# Fitting an antibody to the helices and strand of DndE

The antibody in this design covers a varied stretch of a bacterial DndE family protein: a helix near the start of the chain, an extended loop running into a short strand, and the edge of a later helix.

Target sequence: MNYLPNEIVLSVKTTHKFSYIKQKVGITPNIMARIAILKALELDLKPSNLETPESLNQKIPRDIAFGDYSDIFNFGIKEYIDNHSYTGDITELITNLIETGSYKIGNFKKYQDLETSL

Starting antibody Fv: VH: QVQLVQSGAEVRKPGASVTVSCKTSGYDIEDSFFVWVRQAPGQGLEWMGVIEGYLGNTYFAQKFKGRVTLTRDTSTSTVFMELSSLRSDDTAIYYCARYGPDPDDDDDYFMRFFWGQGTLVTVSS VL: DIVMTQSPLSLPVTPGEAASISCRSSQSLVDSYGDTYLDWYLQKPGQSPQLLIYLVSNRHTGVPHRFSGSGSGTEFTLKISRVEAEDVGVYYCMQYRGTITFGQGTKVEIK

Predicted structure:
């Protein structure tokens, strides 16, 4: 079963952070979203805050967001859903995992800072 | 320096279309959102829509859905707003505004709005 | 849409006096991380809007210290400690928590 939505949605806060990182080190928001999801899955984070949709948030099509790694992310999301007995909206889950994971990623100005942020 | 330079004033008849351009410099267009706002004579500010510079996604105020088209050309660092089926009450100054990081502020990651100079569009018979 | 209500709509002032403009939103402008999406703009006669204050209380680069913003949740205030002749124009609050909406504007002029 494909658990990945047609489009992932970044919160406004995440959009700001990823735009800053792109400006400083050139990593695009779709790559940062992958990193944030992996960080949230690694730490088994439980997002508790659901936000209403915002107009200045970034939306990324599934194919751009996950590229050739869709199977890996689909497996990770499926495992998370099963382990937490999650029954809510999957697009919201992914948005909240990205946001929560992005808090575990600090702001950085160079590639070298990435390791210390993770 | 963030700069947004808009195309010149336009005059149109009712029923026509108009395109306003907004050329940007001082930042990567792909790290910003571009918001369009208009101001009728003697009136306040009215948001029309937004285009995201990275992927070109758009979101429109309900009042303007179906009449406004937003596009961007990353190779020329230019965003475009087309308003169709013009009416006399579309006479206004049209502003583009960039919502994005301030390149002059390394310690602040919060995005801000930087405004163009405005473009007068006059719709008269 | 979130409705923004400014008061007063007209504010005549004497140079050197303080001025205070309020703005109220129909919904909270605070996200889950505590950021509040409320800006203040000044539109001087014949000019485009210019940013004064972003995220409630942060002065934009080059904005004089006589301008200050405060507030939380749904109620916000812009203060000008000593109004100068160059401060005339229309002041707008703008929210961008949801869609983007503006207050009606407050016209500040010298009396």
């Amino acid at each position: 079963m494909n658990y990945l939505p047609n489009e992932i949605v970044l919160s406004v806060k995440t959009t700001h952070k990823f735009s800053y990182i792109k400006q400083k080190v050139g990593i695009t928001p779709n790559i940062m979203a992958r990193i944030a999801i992996l960080k949230a899955l690694e730490l088994d984070l439980k997002p508790s805050n659901l936000e209403t949709p915002e107009s200045l948030n970034q939306k990324i099509p599934r194919d751009i967001a996950f590229g050739d790694y869709s199977d890996i992310f689909n497996f990770g999301i499926k495992e998370y859903i099963d382990n937490h007995s999650y029954t809510g909206d999957i697009t919201e889950l992914i948005t909240n995992l990205i946001e929560t994971g992005s808090y575990k990623i600090g702001n950085f100005k160079k590639y070298q800072d990435l390791e210390t942020s993770l | 320096q963030v700069q947004l330079v808009q195309s010149g004033a336009e005059v149109r008849k009712p029923g026509a279309s108009v395109t306003v351009s907004c050329k940007t410099s001082g930042y990567d267009i792909e790290d910003s959102f571009f918001v369009w706002v208009r101001q009728a004579p003697g009136q306040g500010l009215e948001w029309m829509g937004v285009i995201e510079g990275y992927l070109g996604n758009t979101y429109f105020a309900q009042k303007f859905k179906g009449r406004v088209t937003l596009t961007r050309d990353t190779s020329t660092s230019t965003v475009f707003m087309e308003l169709s089926s013009l009416r006399s009450d579309d006479t206004a100054i049209y502003y583009c505004a960039r919502y994005g990081p301030d390149p002059d502020d390394d310690d602040d990651y919060f995005m801000r709005f930087f405004w163009g100079q405005g473009t007068l569009v006059t719709v008269s018979s | 849409d979130i409705v923004m209500t400014q008061s007063p709509l007209s504010l005549p002032v004497t140079p050197g006096e303080a001025a205070s403009i309020s703005c109220r939103s129909s919904q909270s402008l605070v996200d889950s991380y505590g950021d509040t999406y409320l800006d203040w703009y000044l539109q001087k006669p014949g000019q485009s809007p210019q940013l004064l204050i972003y995220l409630v209380s942060n002065r934009h680069t080059g904005v004089p210290h006589r301008f200050s913003g405060s507030g939380s949740g749904t109620e916000f205030t812009l203060k000008i400690s000593r109004v100068e002749a160059e401060d005339v124009g229309v002041y707008y609050c703008m929210q961008y928590r949801g869609t983007i909406t503006f207050g009606q504007g407050t016209k500040v002029e010298i009396k």

All structures and outcomes here come from computed predictions, and no affinity has been measured. Antibody residues are marked VH or VL and numbered sequentially along each chain, while unmarked residues belong to the target. Each variant is built on the best design so far and compared with it.

## Around the target's loop and strand

What does VH Phe33Asn/VL Tyr96Ile do? The modelled interaction gets weaker, and the starting design stays. VH Phe33 rests against Thr15, Leu56 and Asn57, and VL Tyr96 also meets Leu56. The variant has no reliable placement, but losing two rings around one hydrophobic side chain is a plausible cause.

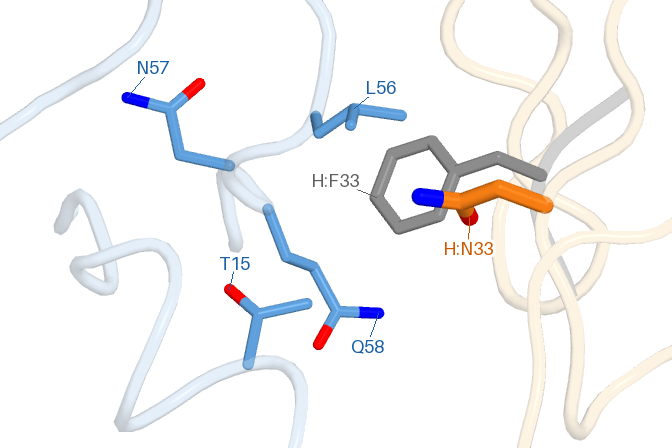
VH Phe33Asn beside Thr15, Leu56 and Asn57, with the old side chain gray, the new one orange and target residues blue. Each close-up shows one of several predicted models, with close polar atoms joined by dashes; some don't hold up in repeat predictions, and the text doesn't count them.

How does VH Leu55Val/VL Ile100Glu fare? It is predicted to bind much more weakly. VH Leu55, in CDR-H2, reaches Ile60 and Ile64, while VL Ile100 grazes Ser55 and Leu56. Valine may fall short, and glutamate may bring charge too near Leu56, though the new binding geometry is uncertain.

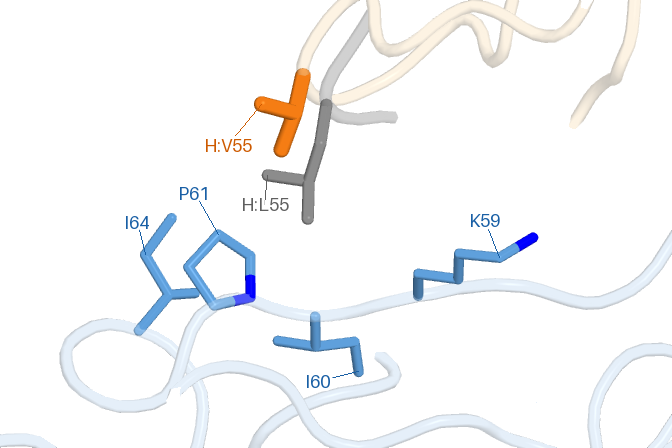
VH Leu55Val, overlaid on the earlier pose, near Ile60 and Ile64.

## Along the first helix and its neighbors

What comes of VH Glu30Tyr/Phe33Val/Tyr109Lys? It is expected to reduce affinity sharply. VH Glu30 only brushes Lys22, but the other changes remove the ring beside Leu56 and the CDR-H3 ring against Tyr20 and Asn107. Lost aromatic surface may matter, although the model cannot settle on a complex.

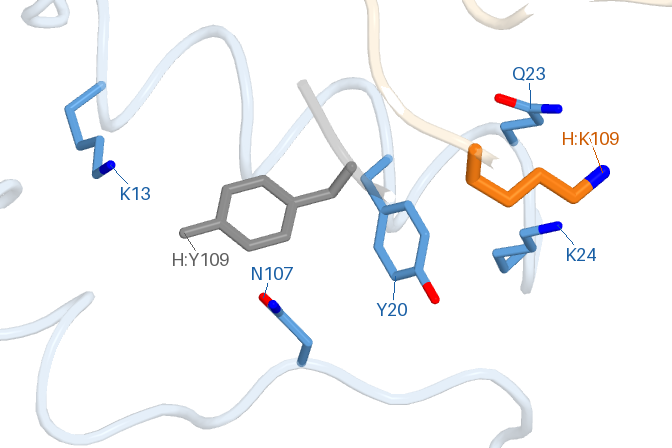
VH Tyr109Lys, overlaid on the earlier pose, near Tyr20 and Asn107.

And VH Pro101Tyr/Tyr109Glu/Met111Tyr? Predicted binding is about the same, so nothing is kept. VH Tyr101 adds a hydrogen bond to Gln23 but gives up proline's contact with Ser19. VH Glu109 trades packing for a hydrogen bond to Asn107, and VH Tyr111 retains methionine's contacts with His16 and Ser19 while hydrogen bonding to the serine. VH Asp106 loses its backbone bond to Tyr20, so gains and losses may cancel.

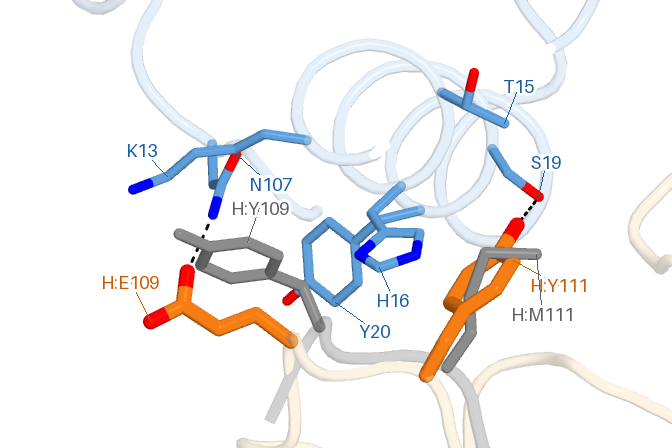
VH Tyr109Glu and Met111Tyr with His16, Ser19, Tyr20 and Asn107.

What happens with VH Phe33Tyr and VL Tyr37Pro/Gly98Ile? They are predicted to destabilize the complex severely, leaving no dependable structure. The added hydroxyl might crowd the site by Leu56, and proline removes the VL ring covering Val12. Isoleucine could also strain the backbone where VL Gly98 hydrogen bonds to Ser55.

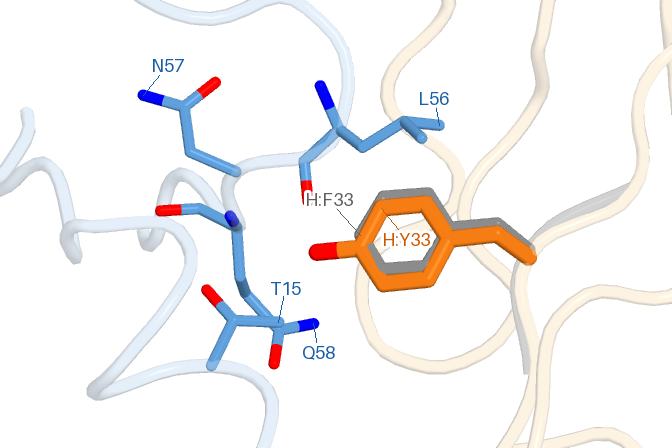
VH Phe33Tyr, overlaid on the earlier pose, near Thr15, Leu56 and Asn57.

Where does VH Asn57Lys/Tyr99Ile lead? The modelled interaction gets far weaker. VH Asn57 hydrogen bonds to the backbone of Lys59, and VH Tyr99 lies against Leu56 and His16, hydrogen bonding to the latter. The new contacts cannot be trusted, but lysine may be repelled by Lys59, and isoleucine lacks tyrosine's reach and hydroxyl.

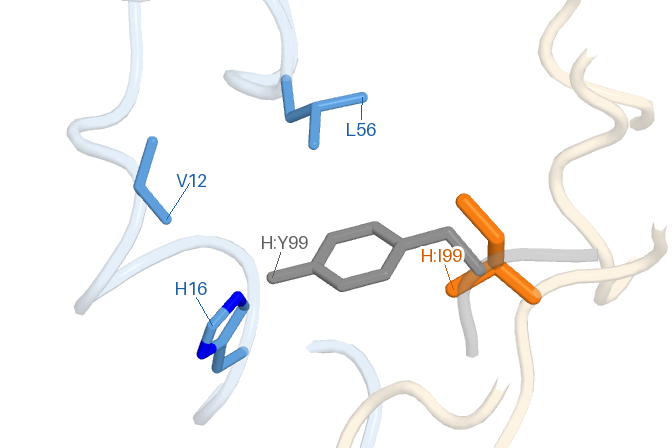
VH Tyr99Ile, overlaid on the earlier pose, near Val12, His16 and Leu56.

What about VH Glu52Asn/Met111Tyr? Expected affinity is essentially unchanged, and the starting design remains. Asparagine preserves the hydrogen bond to Gln58, suggesting that charge is unnecessary there. VH Tyr111 again lies on His16 and bonds to Ser19. Elsewhere, the VH Asp106 backbone gains a bond to Lys24, while VH Asn57 loses its bond to Lys59.

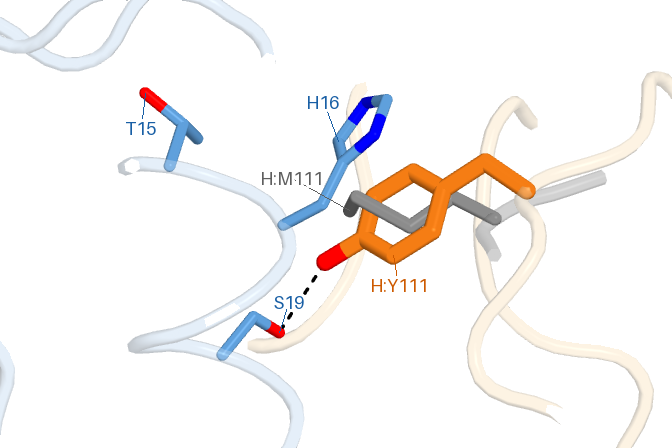
VH Met111Tyr with Thr15, His16 and Ser19.

## The charged rim

How does VH Asp28Tyr with VL Tyr37Ser/Thr99Ser turn out? The variant is predicted to bind far more weakly and has no convincing docked structure. Tyrosine cannot make the salt bridge from VH Asp28 to Lys22, and serine probably leaves Val12 exposed where VL Tyr37 covers it. VL Thr99 has only a glancing contact with Ser55 to lose.

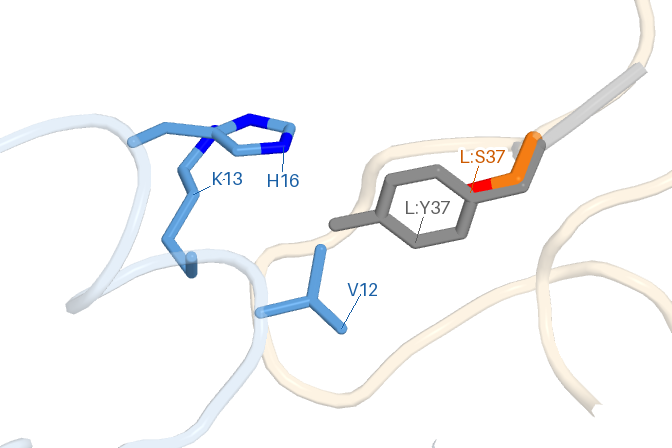
VL Tyr37Ser, overlaid on the earlier pose, near Val12, Lys13 and His16.

What follows from VH Asp31Gln/Asp107Glu and VL Arg97Tyr? A large drop in affinity is expected. The original residues supply, respectively, a backbone hydrogen bond to Ser19 and salt bridges to Lys109 and Glu51. Only VH Glu107 keeps its charge, so poorer charge pairing may contribute, but the variant's position on the target is unresolved.

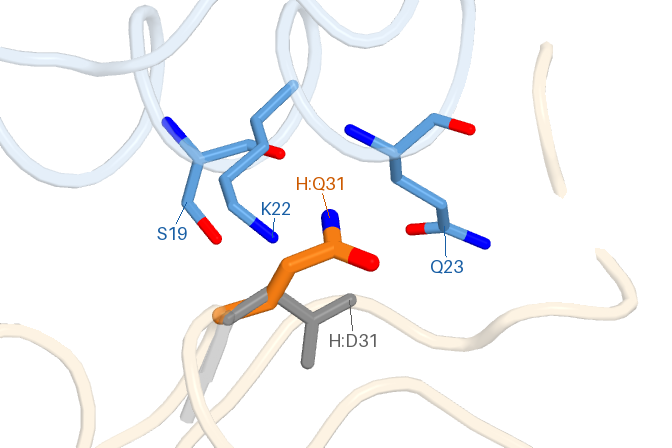
VH Asp31Gln, overlaid on the earlier pose, near Ser19, Lys22 and Gln23.

## CDR-H3 and the light-chain loops

What is the effect of VH Asp106Glu/Met111Phe with VL Gly98Lys? The modelled interaction gets stronger, and this becomes the best design so far. VH Phe111 sets a ring against His16 and Ser19, where methionine sat. VL Lys98 lies against Glu54, a suitably opposite charge, in place of glycine's backbone bond to Ser55. Yet VH Glu106 only skims Tyr20 and Lys24, losing the hydrogen bond and salt bridge, so the contacts do not fully explain the gain.

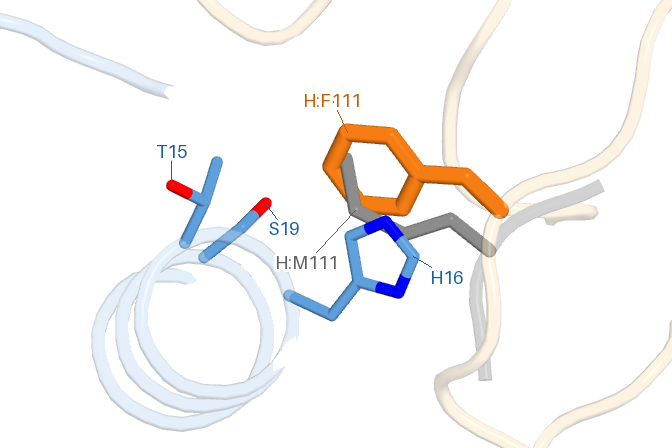
VH Met111Phe with Thr15, His16 and Ser19.

How does VH Phe113Asn/VL Tyr33Phe compare? The pair is predicted to stabilize the complex and is carried forward. VH Asn113 gives up phenylalanine's contact with Leu56. In CDR-L1, VL Tyr33 now touches Ser11, Asn49 and Glu99 and hydrogen bonds to Asn96, whereas phenylalanine settles against Ser48, Glu99 and Tyr103. VH Tyr59 gains contacts with Glu54 and the Asn57 backbone, while VH Tyr99 loses its bond to His16. The benefit may come from this wider resettling.

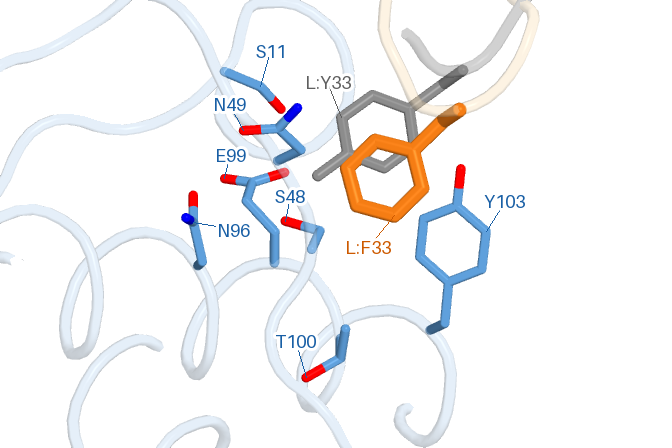
VL Tyr33Phe with Ser48, Asn49, Asn96, Glu99 and Tyr103.

What do VH Glu52Asn/Tyr109Trp and VL Phe33Tyr bring? They are expected to enhance affinity, and all are kept. VH Asn52 holds the bond to Gln58, and the restored VL Tyr33 has the same neighbors as phenylalanine. VH Tyr109 has by now shifted onto Lys13, His16 and Lys17. Tryptophan covers Val12, Lys13 and His16 instead, and VH Phe111 also reaches Val12. Better burial of that valine is a reasonable explanation, though no change is tested alone.

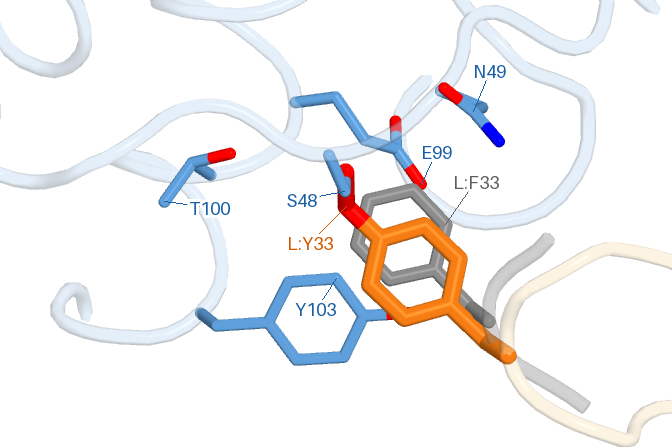
VL Phe33Tyr with Ser48, Glu99 and Tyr103.

## The tips of CDR-H2 and CDR-H3

What does VH Leu55Pro/Asn57Leu change? Predicted binding becomes much weaker, so the pair is dropped. Proline touches Pro61 instead of Ile60 and Ile64. VH Leu57 still meets Lys59, but its side chain cannot hydrogen bond to that backbone. Neighboring VH Tyr54 leaves Thr28 and Pro29 for Ile64, suggesting that the loop sits differently.

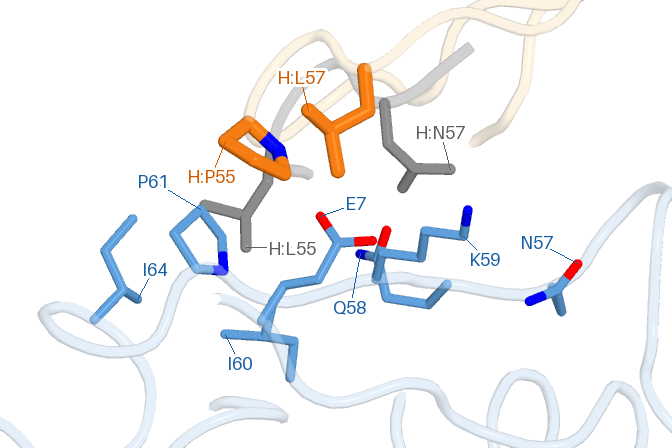
VH Leu55Pro and Asn57Leu with Lys59, Ile60, Pro61 and Ile64.

How does VH Glu106Asp/Trp109Pro with VL Thr99Ser perform? It is expected to reduce affinity and is not adopted. VH Asp106 and Asp107 regain salt bridges to Lys24 and Lys109, and VL Ser99 moves a backbone bond from Pro53 to Glu54. However, VH Pro109 sits by Tyr20 and Asn107, abandoning Val12, Lys13 and His16, and VH Phe111 also leaves Val12. The salt bridges apparently cannot make up for that lost cover.

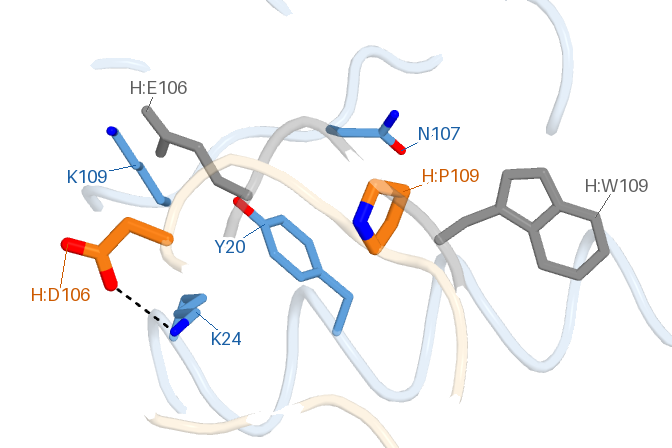
VH Glu106Asp and Trp109Pro, with the old binder overlaid on the new pose, near Tyr20, Lys24, Asn107 and Lys109.

## What this surface asks of a binder

The best design overall carries VH Glu52Asn/Asp106Glu/Tyr109Trp/Met111Phe/Phe113Asn and VL Gly98Lys. It is predicted to bind far more tightly than the starting antibody, with a confidently modelled interface.

Final sequence: VH: QVQLVQSGAEVRKPGASVTVSCKTSGYDIEDSFFVWVRQAPGQGLEWMGVINGYLGNTYFAQKFKGRVTLTRDTSTSTVFMELSSLRSDDTAIYYCARYGPDPDDEDDWFFRNFWGQGTLVTVSS VL: DIVMTQSPLSLPVTPGEAASISCRSSQSLVDSYGDTYLDWYLQKPGQSPQLLIYLVSNRHTGVPHRFSGSGSGTEFTLKISRVEAEDVGVYYCMQYRKTITFGQGTKVEIK

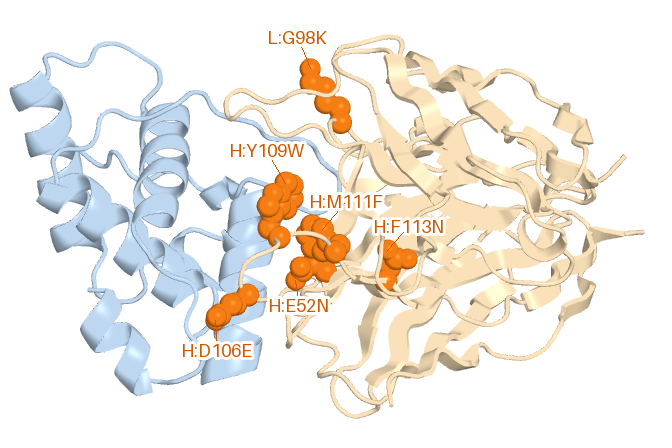
The final complex, with the target pale blue, the binder pale orange and side chains that differ from the start as orange spheres.

The predictions favor aromatic cover for Val12, His16 and Leu56, supplied by VH Phe33, Tyr99, Trp109 and Phe111 and VL Tyr37 and Tyr96. At the strand, they favor VH Leu55 against Ile60 and Ile64, with VH Tyr54 on Thr28 and Pro29. Hydrogen-bonding side chains at VH 52 and 57 suit Gln58 and the Lys59 backbone, and either tyrosine or phenylalanine at VL 33 fits beside Tyr103.

At the rim, the favored design pairs VH Asp28 and Asp31 with Lys22, VL Asp35 with Lys13, and VL Arg97 with Glu51. Because every variant combines changes, individual preferences remain inferences. Still, the predictions argue against shrinking the rings around Val12 and Leu56, replacing VH Leu55 with valine or proline, or trading cover of the first helix for extra salt bridges.